# Changes to a minibinder against a DUF433 domain-containing protein

The target is a DUF433 domain-containing protein from Actinomycetes.

Target sequence: MNHPAPAFGVPAPVVAHLSPPQRRYPRDTPLLERIVVDPEIVHGRPVVRGTRMRVADVLALLAAGSSVAEILEDYPYLTEDDIRACLQYAAAQVDHAILITS

Starting binder sequence: SSRDSLRARRNLERYGAGEDPEVVEAFQAALRIVERALERGNAALLPGLVAQLDSLDADVARSFREFLRENAPLVDDEPIRRHLEELARRQ

Predicted starting complex, target first:
């Protein structure tokens, strides 16, 4: 069972495709701080901080029946808390009246 | 089978033999996403692959898209085939 603390000789700039287990966030980081909305990242769509993985992508995986364990295996740069953050973000976004347009 | 029509291992050997382990793992992760969708017959598992490919080094992503270009037309599941072909054409 490997401890992936250091990148195995890989420079820090390669964080965008880290295969080793995820970078840890500071302890007690509020879940919503794990979601970023930046116009320069995926056209301003909500993504998991430090990635280009959209909240919508995570939700679509869950809706398609992926388990959390499967998502973490397939997207090793995500953590369980990132997935929870996506759910919390989405819950907040839909907690309002729906306007119906033609 | 769906796994055989994608020939994931053959293309990994072509691309990743002797490469940085992180690069090999990243290619394998992208491949697992495709294989899982095929095993379940569920194209809804594919949208995350865009984010995965965008996270890869450009050369790795290009190699994976070439792999998709070669193998997606052989996929029998039409919704999955269409998604993979579309993904292979982007960028």

All structures and shifts in binding described here are computed predictions, not experimental observations.

## E25L and L49V

Binder E25, in helix 2, has no lasting contact with the target, and L49, in helix 3, only grazes target Y75. The verdict on E25L with L49V: probably a worse binder than the starting design, which remains the incumbent.

The mutant cannot be placed reliably on the target. Such sparse original contacts do not explain the loss.

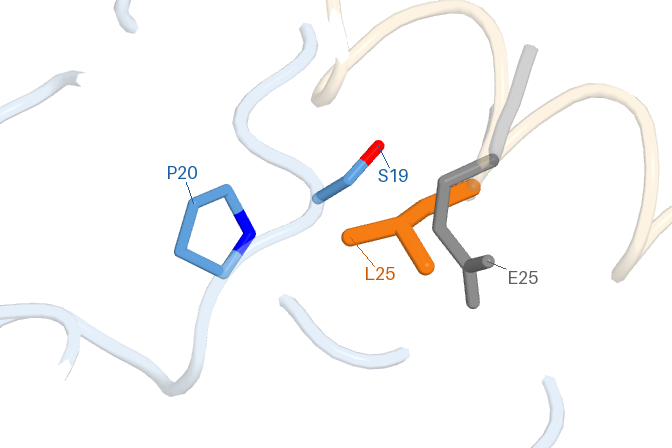
E25L laid onto the earlier pose near target S19 and P20, with the old side chain gray, the new one orange and target residues blue. Only one of the repeated predictions is pictured each time, with dashes for its possible hydrogen bonds; some don't hold up in repeat predictions, and the text doesn't count them.

## R32K and G48V

In helix 2, binder R32 forms a salt bridge with target D74 and a hydrogen bond to the target's E73 backbone. G48, in helix 3, lies lightly against target M53, D57 and Y75. With R32K and G48V in place, the target is predicted to be engaged less well than by the incumbent.

No dependable pose emerges. Lysine keeps the charge but lacks arginine's broad hydrogen-bonding group, while valine adds bulk close to the target. Either could be responsible.

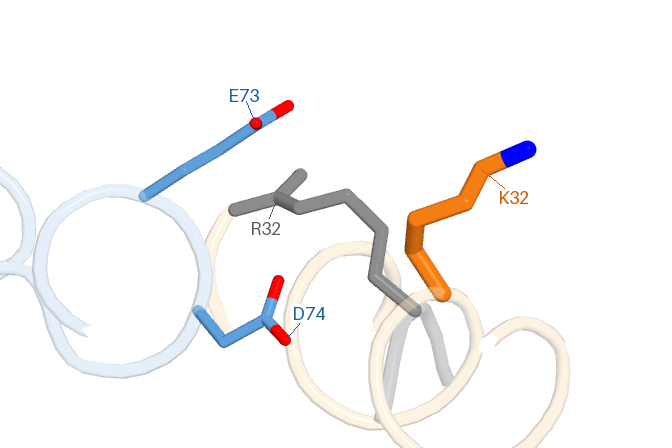
R32K laid onto the earlier pose, with target E73 and D74.

## G48K and D54Q

Binder G48 borders target M53, D57 and Y75, and D54, further along helix 3, brushes target R52. The G48K and D54Q changes are predicted to hurt binding.

The binding mode becomes uncertain. Lysine could in principle pair with target D57, but may have no room, and glutamine removes a negative charge beside a target arginine.

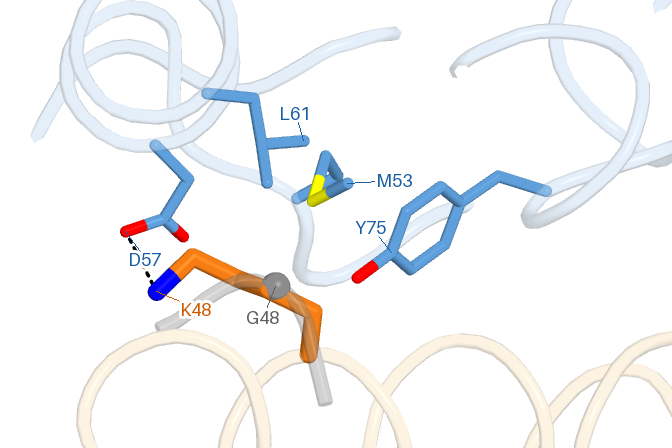
G48K with target M53, D57, L61 and Y75.

## I33L and R36A

Both positions are in binder helix 2. I33 rests on target D74 and Y75, while R36 lies against target E70 and forms salt bridges with E70, E73 and D74. With I33L and R36A in place, predicted binding is weaker than for the incumbent.

The mutant has no trustworthy pose. Alanine cannot pair with the acidic patch, a plausible cause, although leucine's different branching may also matter.

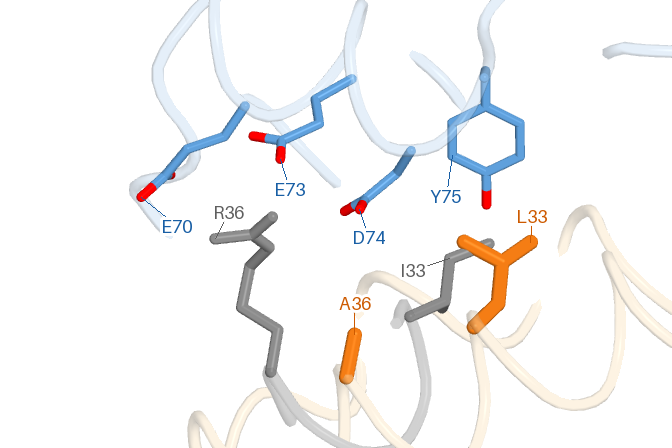
I33L and R36A with target E70, E73, D74 and Y75.

## P47A and E66R

Binder P47, in helix 3, skims target D57, and E66, in helix 4, makes no sustained contact. Against the target, P47A with E66R makes for a far better predicted binder, and this mutant becomes the incumbent.

A47 now sits against target L61, while R66 stays out of contact. Alanine may offer a small nonpolar surface that suits the leucine, and it restores the backbone NH that proline lacks. An indirect effect of the charge reversal cannot be excluded.

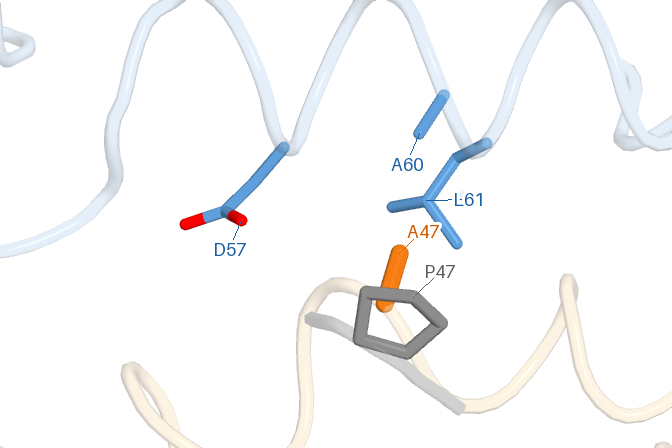
P47A with target D57, A60 and L61.

## R36K and N42F

In the incumbent, binder R36 pairs with target E70 and D74. N42, in the loop between helices 2 and 3, hydrogen-bonds to the backbone of target A64. When R36K and N42F are applied, contact with the target should weaken greatly.

No convincing complex is predicted. Phenylalanine's side chain cannot make the asparagine's hydrogen bond, and lysine may span the acidic residues less well than arginine.

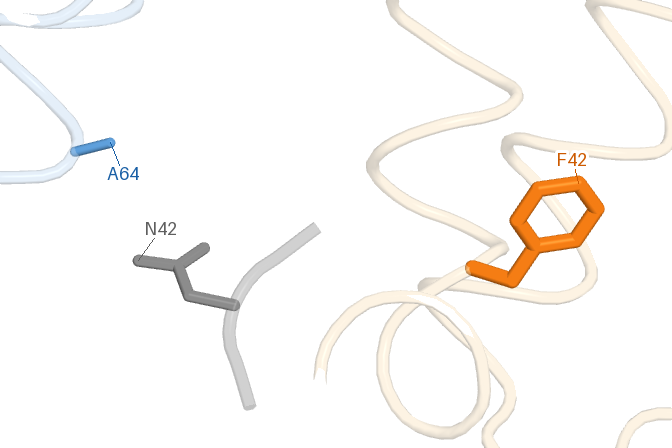
N42F laid onto the earlier pose, with target A64.

## R32N and R36Y

Together, binder R32 and R36 hold target E70, D74 and the E73 backbone. The verdict on R32N with R36Y: probably a much worse binder.

The mutant's position on the target is unresolved. Both replacements can form hydrogen bonds, but neither is positively charged, suggesting that polarity alone does not satisfy this patch.

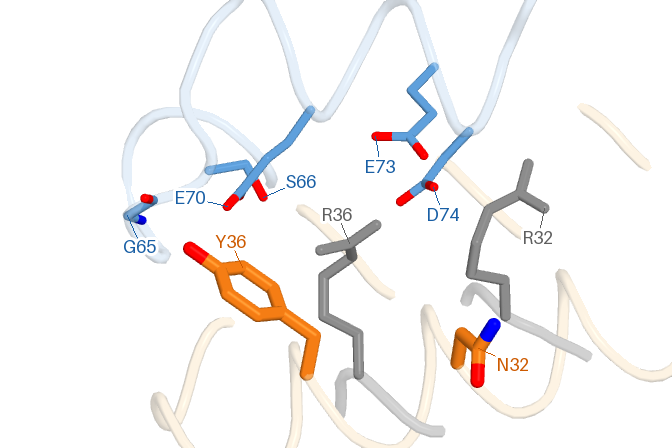
R32N and R36Y laid onto the earlier pose, with target G65, S66, E70, E73 and D74.

## I33W and A51D

Binder I33 leans on target D74 and Y75, and A51, in helix 3, meets target M53. With I33W and A51D in place, the target is predicted to be engaged far less well than by the incumbent.

There is no reliable pose. Tryptophan may not fit the isoleucine's space, and aspartate brings charge to a nonpolar contact near the like-charged target D57.

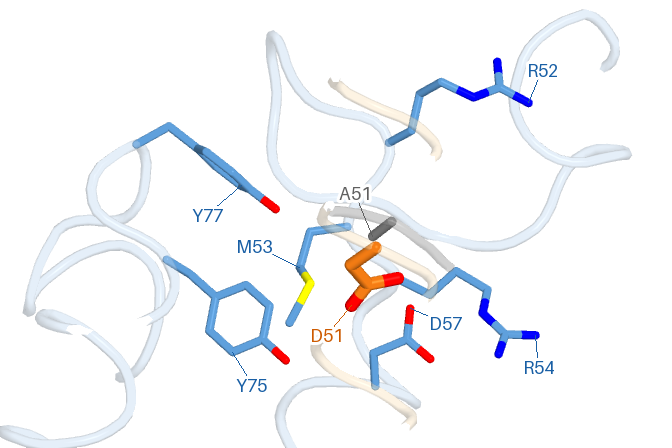
A51D laid onto the earlier pose, with target R52, M53, R54, D57, Y75 and Y77.

## A44V and L49I

In binder helix 3, A44 makes glancing contact with target L61 and A64, as L49 does with target Y75. The A44V and L49I changes are predicted to hurt binding severely.

These modest substitutions leave no well-defined complex. Both introduce beta-branching, as L49V did, which can strain a helix or crowd its neighbors. The contacts themselves offer little explanation.

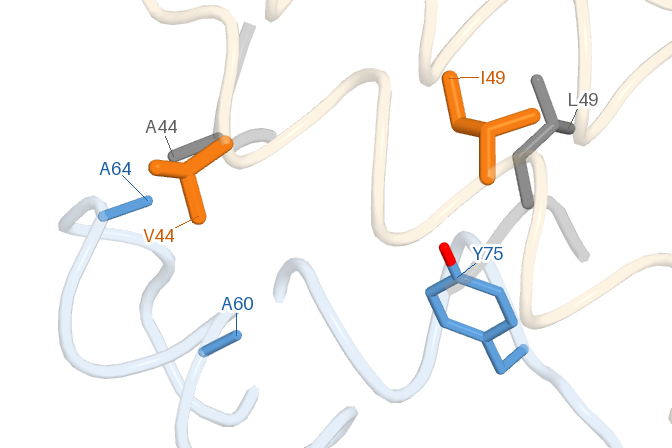
A44V and L49I with target A60, A64 and Y75.

## I33V and G48S

Binder I33 covers target D74 and Y75, while G48 sits just at the reach of target M53, D57, L61 and Y75. With I33V and G48S in place, predicted binding is much weaker than for the incumbent.

The mutant finds no credible placement. Valine may underfill position 33, which would fit a need for isoleucine's exact shape, and even serine may be too large at 48.

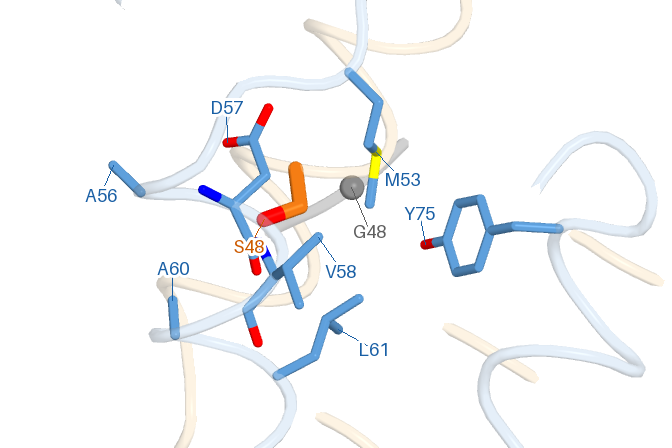
G48S laid onto the earlier pose, with target M53, A56, D57, V58, A60, L61 and Y75.

## D54E and S55M

Near the end of helix 3, the incumbent's D54 lies against target R52 in a salt bridge, and S55 grazes target Y77. Against the target, D54E with S55M makes for a far worse predicted binder.

The pose is again in doubt. Glutamate keeps the charge but, like the earlier glutamine, is longer than aspartate, so reach may matter. Methionine could also crowd the tyrosine.

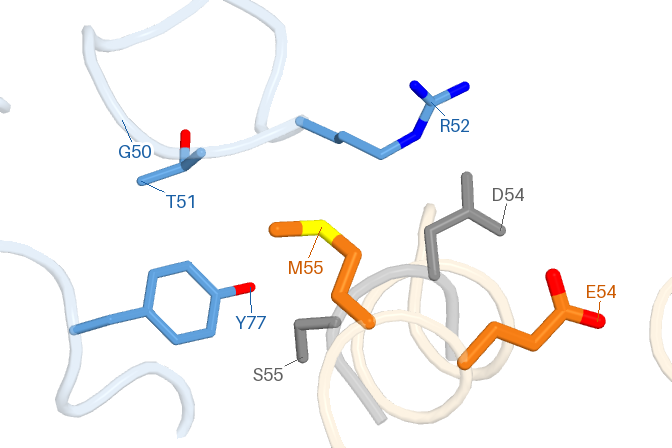
D54E and S55M laid onto the earlier pose, with target G50, T51, R52 and Y77.

## A47Y and A51M

Binder A47 and A51, a helical turn apart, meet target L61 and M53 respectively. When A47Y and A51M are applied, contact with the target should weaken sharply.

No clear binding mode survives. Larger side chains probably hold helix 3 away from a surface it already approaches closely, cancelling any benefit of added hydrophobic area.

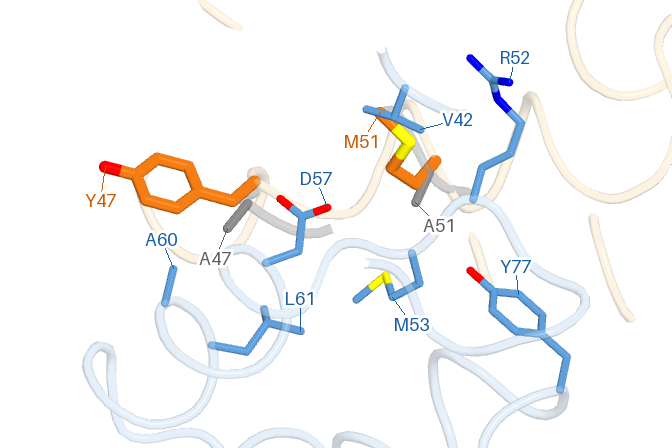
A47Y and A51M with target V42, R52, M53, D57, A60, L61 and Y77.

## A26R and V50A

Neither binder A26, in helix 2, nor V50, in helix 3, touches the target consistently. The verdict on A26R with V50A: probably a better binder. It takes over as the incumbent.

R26 just reaches target Y77, and A50 remains out of contact. The pose shifts, adding hydrogen bonds from the binder's G48 backbone to target Y75 and from binder Q52 to the target's D74 backbone. Arginine's long side chain suits an aromatic partner, but the smaller residue at 50 could equally help the helices settle.

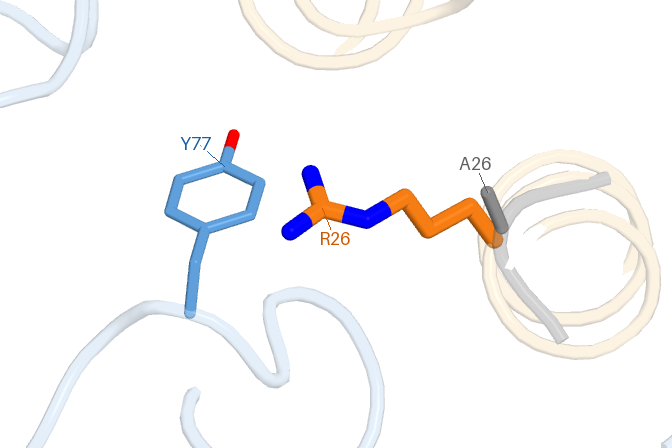
A26R beside target Y77, with the old binder laid onto the new pose.

## L38I and V60A

Binder L38, in helix 2, and V60, in helix 4, both lack persistent target contacts. With L38I and V60A in place, the target is predicted to be engaged better than by the incumbent, and the mutant is carried forward.

Neither new residue makes a lasting contact. Elsewhere, binder E25 comes to rest on target P76, while the G48 hydrogen bond and a salt bridge from binder R36 to target E73 are lost. Repacking within the binder is possible, but this exchange of contacts does not clearly explain the gain.

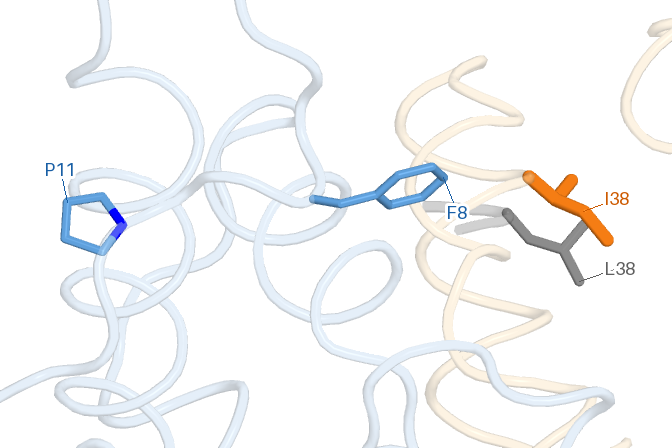
L38I with target F8 and P11.

## R26A and A47P

The incumbent's R26 now lies against target Y77, and its A47 against target L61. The R26A and A47P changes, both returns to starting residues, are predicted to hurt binding greatly.

A26 has no stable contact, P47 merely skims target D57, and binder Q52 loses its hydrogen bond to the target's D74 backbone. Since R66 and A50 are still present, the result supports R26 and A47 as a pair, without separating their contributions.

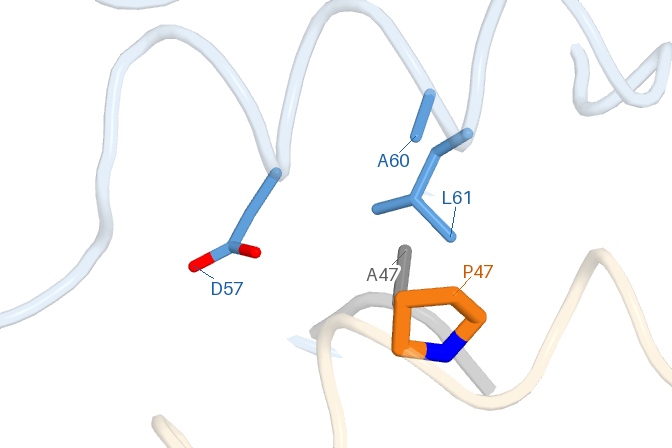
A47P with target D57, A60 and L61.

## G48L and Q52F

Binder G48 faces target M53, D57, L61 and Y75. One turn along, Q52 rests on target Y75 and hydrogen-bonds to target Y77 and the D74 backbone. With G48L and Q52F in place, predicted binding is far weaker than for the incumbent.

The complex cannot be modelled with confidence. Phenylalanine gives up the glutamine's hydrogen bonds, and leucine, like the other replacements at 48, probably crowds the target.

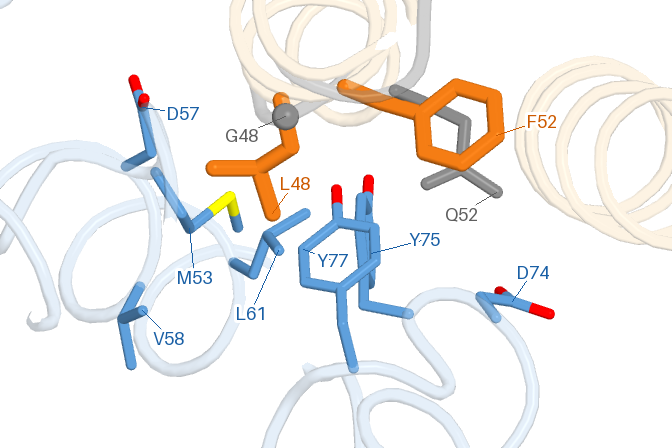
G48L and Q52F laid onto the earlier pose, with target M53, D57, V58, L61, D74, Y75 and Y77.

## D4A and A58P

Binder D4, in helix 1, and A58, in helix 4, have no regular contact with the target. Against the target, D4A with A58P makes for an essentially unchanged predicted binder, so the incumbent stays.

The new residues also remain off the interface. Proline is presumably tolerated because position 58 lies near the start of its helix, where a missing backbone NH costs little.

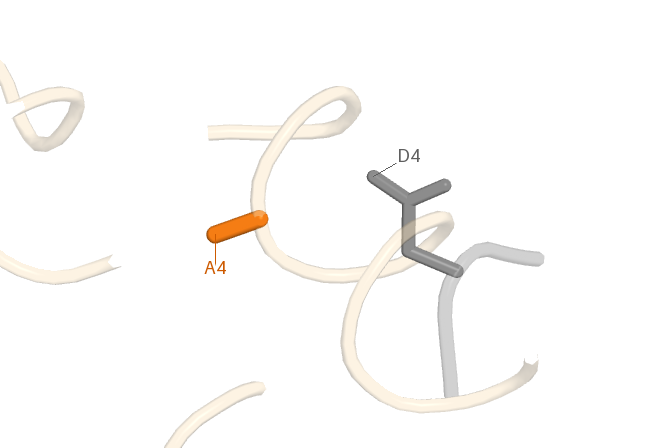
D4A with the old binder laid onto the new pose and no target residue close enough to draw.

## R36I and A47K

Binder R36 forms salt bridges with target E70 and D74, and A47 fits against target L61. When R36I and A47K are applied, contact with the target should weaken markedly.

No secure pose results. Isoleucine removes the charge facing the acidic patch, while lysine puts a long, charged side chain at a close nonpolar contact. Either or both could account for the loss.

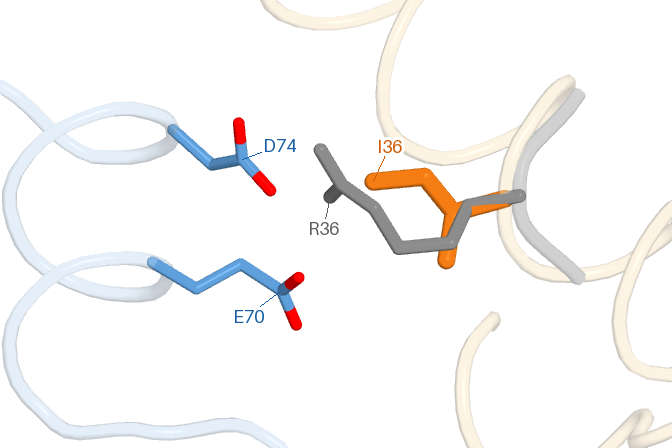
R36I laid onto the earlier pose, with target E70 and D74.

## The resulting design

The best design is the incumbent established by L38I and V60A, which also carries A26R, P47A, V50A and E66R. It is predicted to bind far better than the starting design, and its interface is modelled with confidence.

Final binder sequence: SSRDSLRARRNLERYGAGEDPEVVERFQAALRIVERAIERGNAALLAGLAAQLDSLDADAARSFRRFLRENAPLVDDEPIRRHLEELARRQ

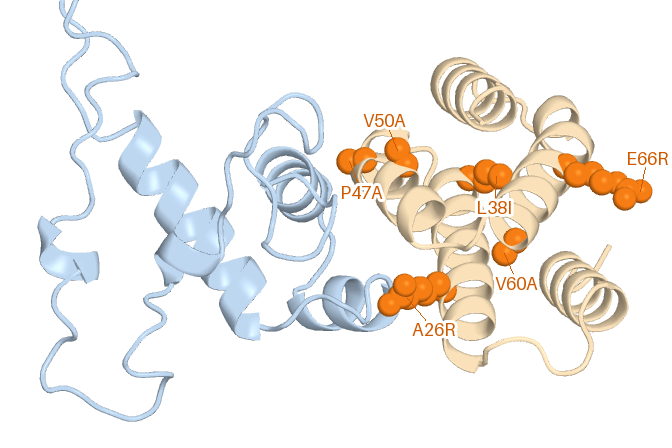
The whole final complex, with the target pale blue, the binder pale orange and side chains that differ from the start as orange spheres.

## What the target wants from a binder

The predictions favor arginines on binder helix 2 facing the target's acidic patch: R32 at D74 and the E73 backbone, R36 at E70 and D74, and R40 at E70. Beside them, binder I33 supplies a medium-sized nonpolar side chain for target D74 and Y75, and A29 a small one for D74. Binder E25 and R26 extend the interface to target P76 and Y77.

Along binder helix 3, the predictions favor a low profile, with A47 against target L61, A51 against target M53 and glycine at 48. Binder L45 covers target A64, whose backbone bonds to N42 in the loop. At the other end, binder Q52 provides an amide for target Y77 and the D74 backbone, D54 a short acid for target R52, and S55 a small side chain against target Y77.

The predictions argue against replacing binder R32 or R36, even with lysine, reshaping I33, or adding bulk or charge at 47, 48 and 51. They also disfavor proline at 47, beta-branching at 44 and 49, and aromatic residues in place of N42 or Q52. Every mutant carries a pair of changes, so these preferences are inferences, firmest where different substitutions at a position agree.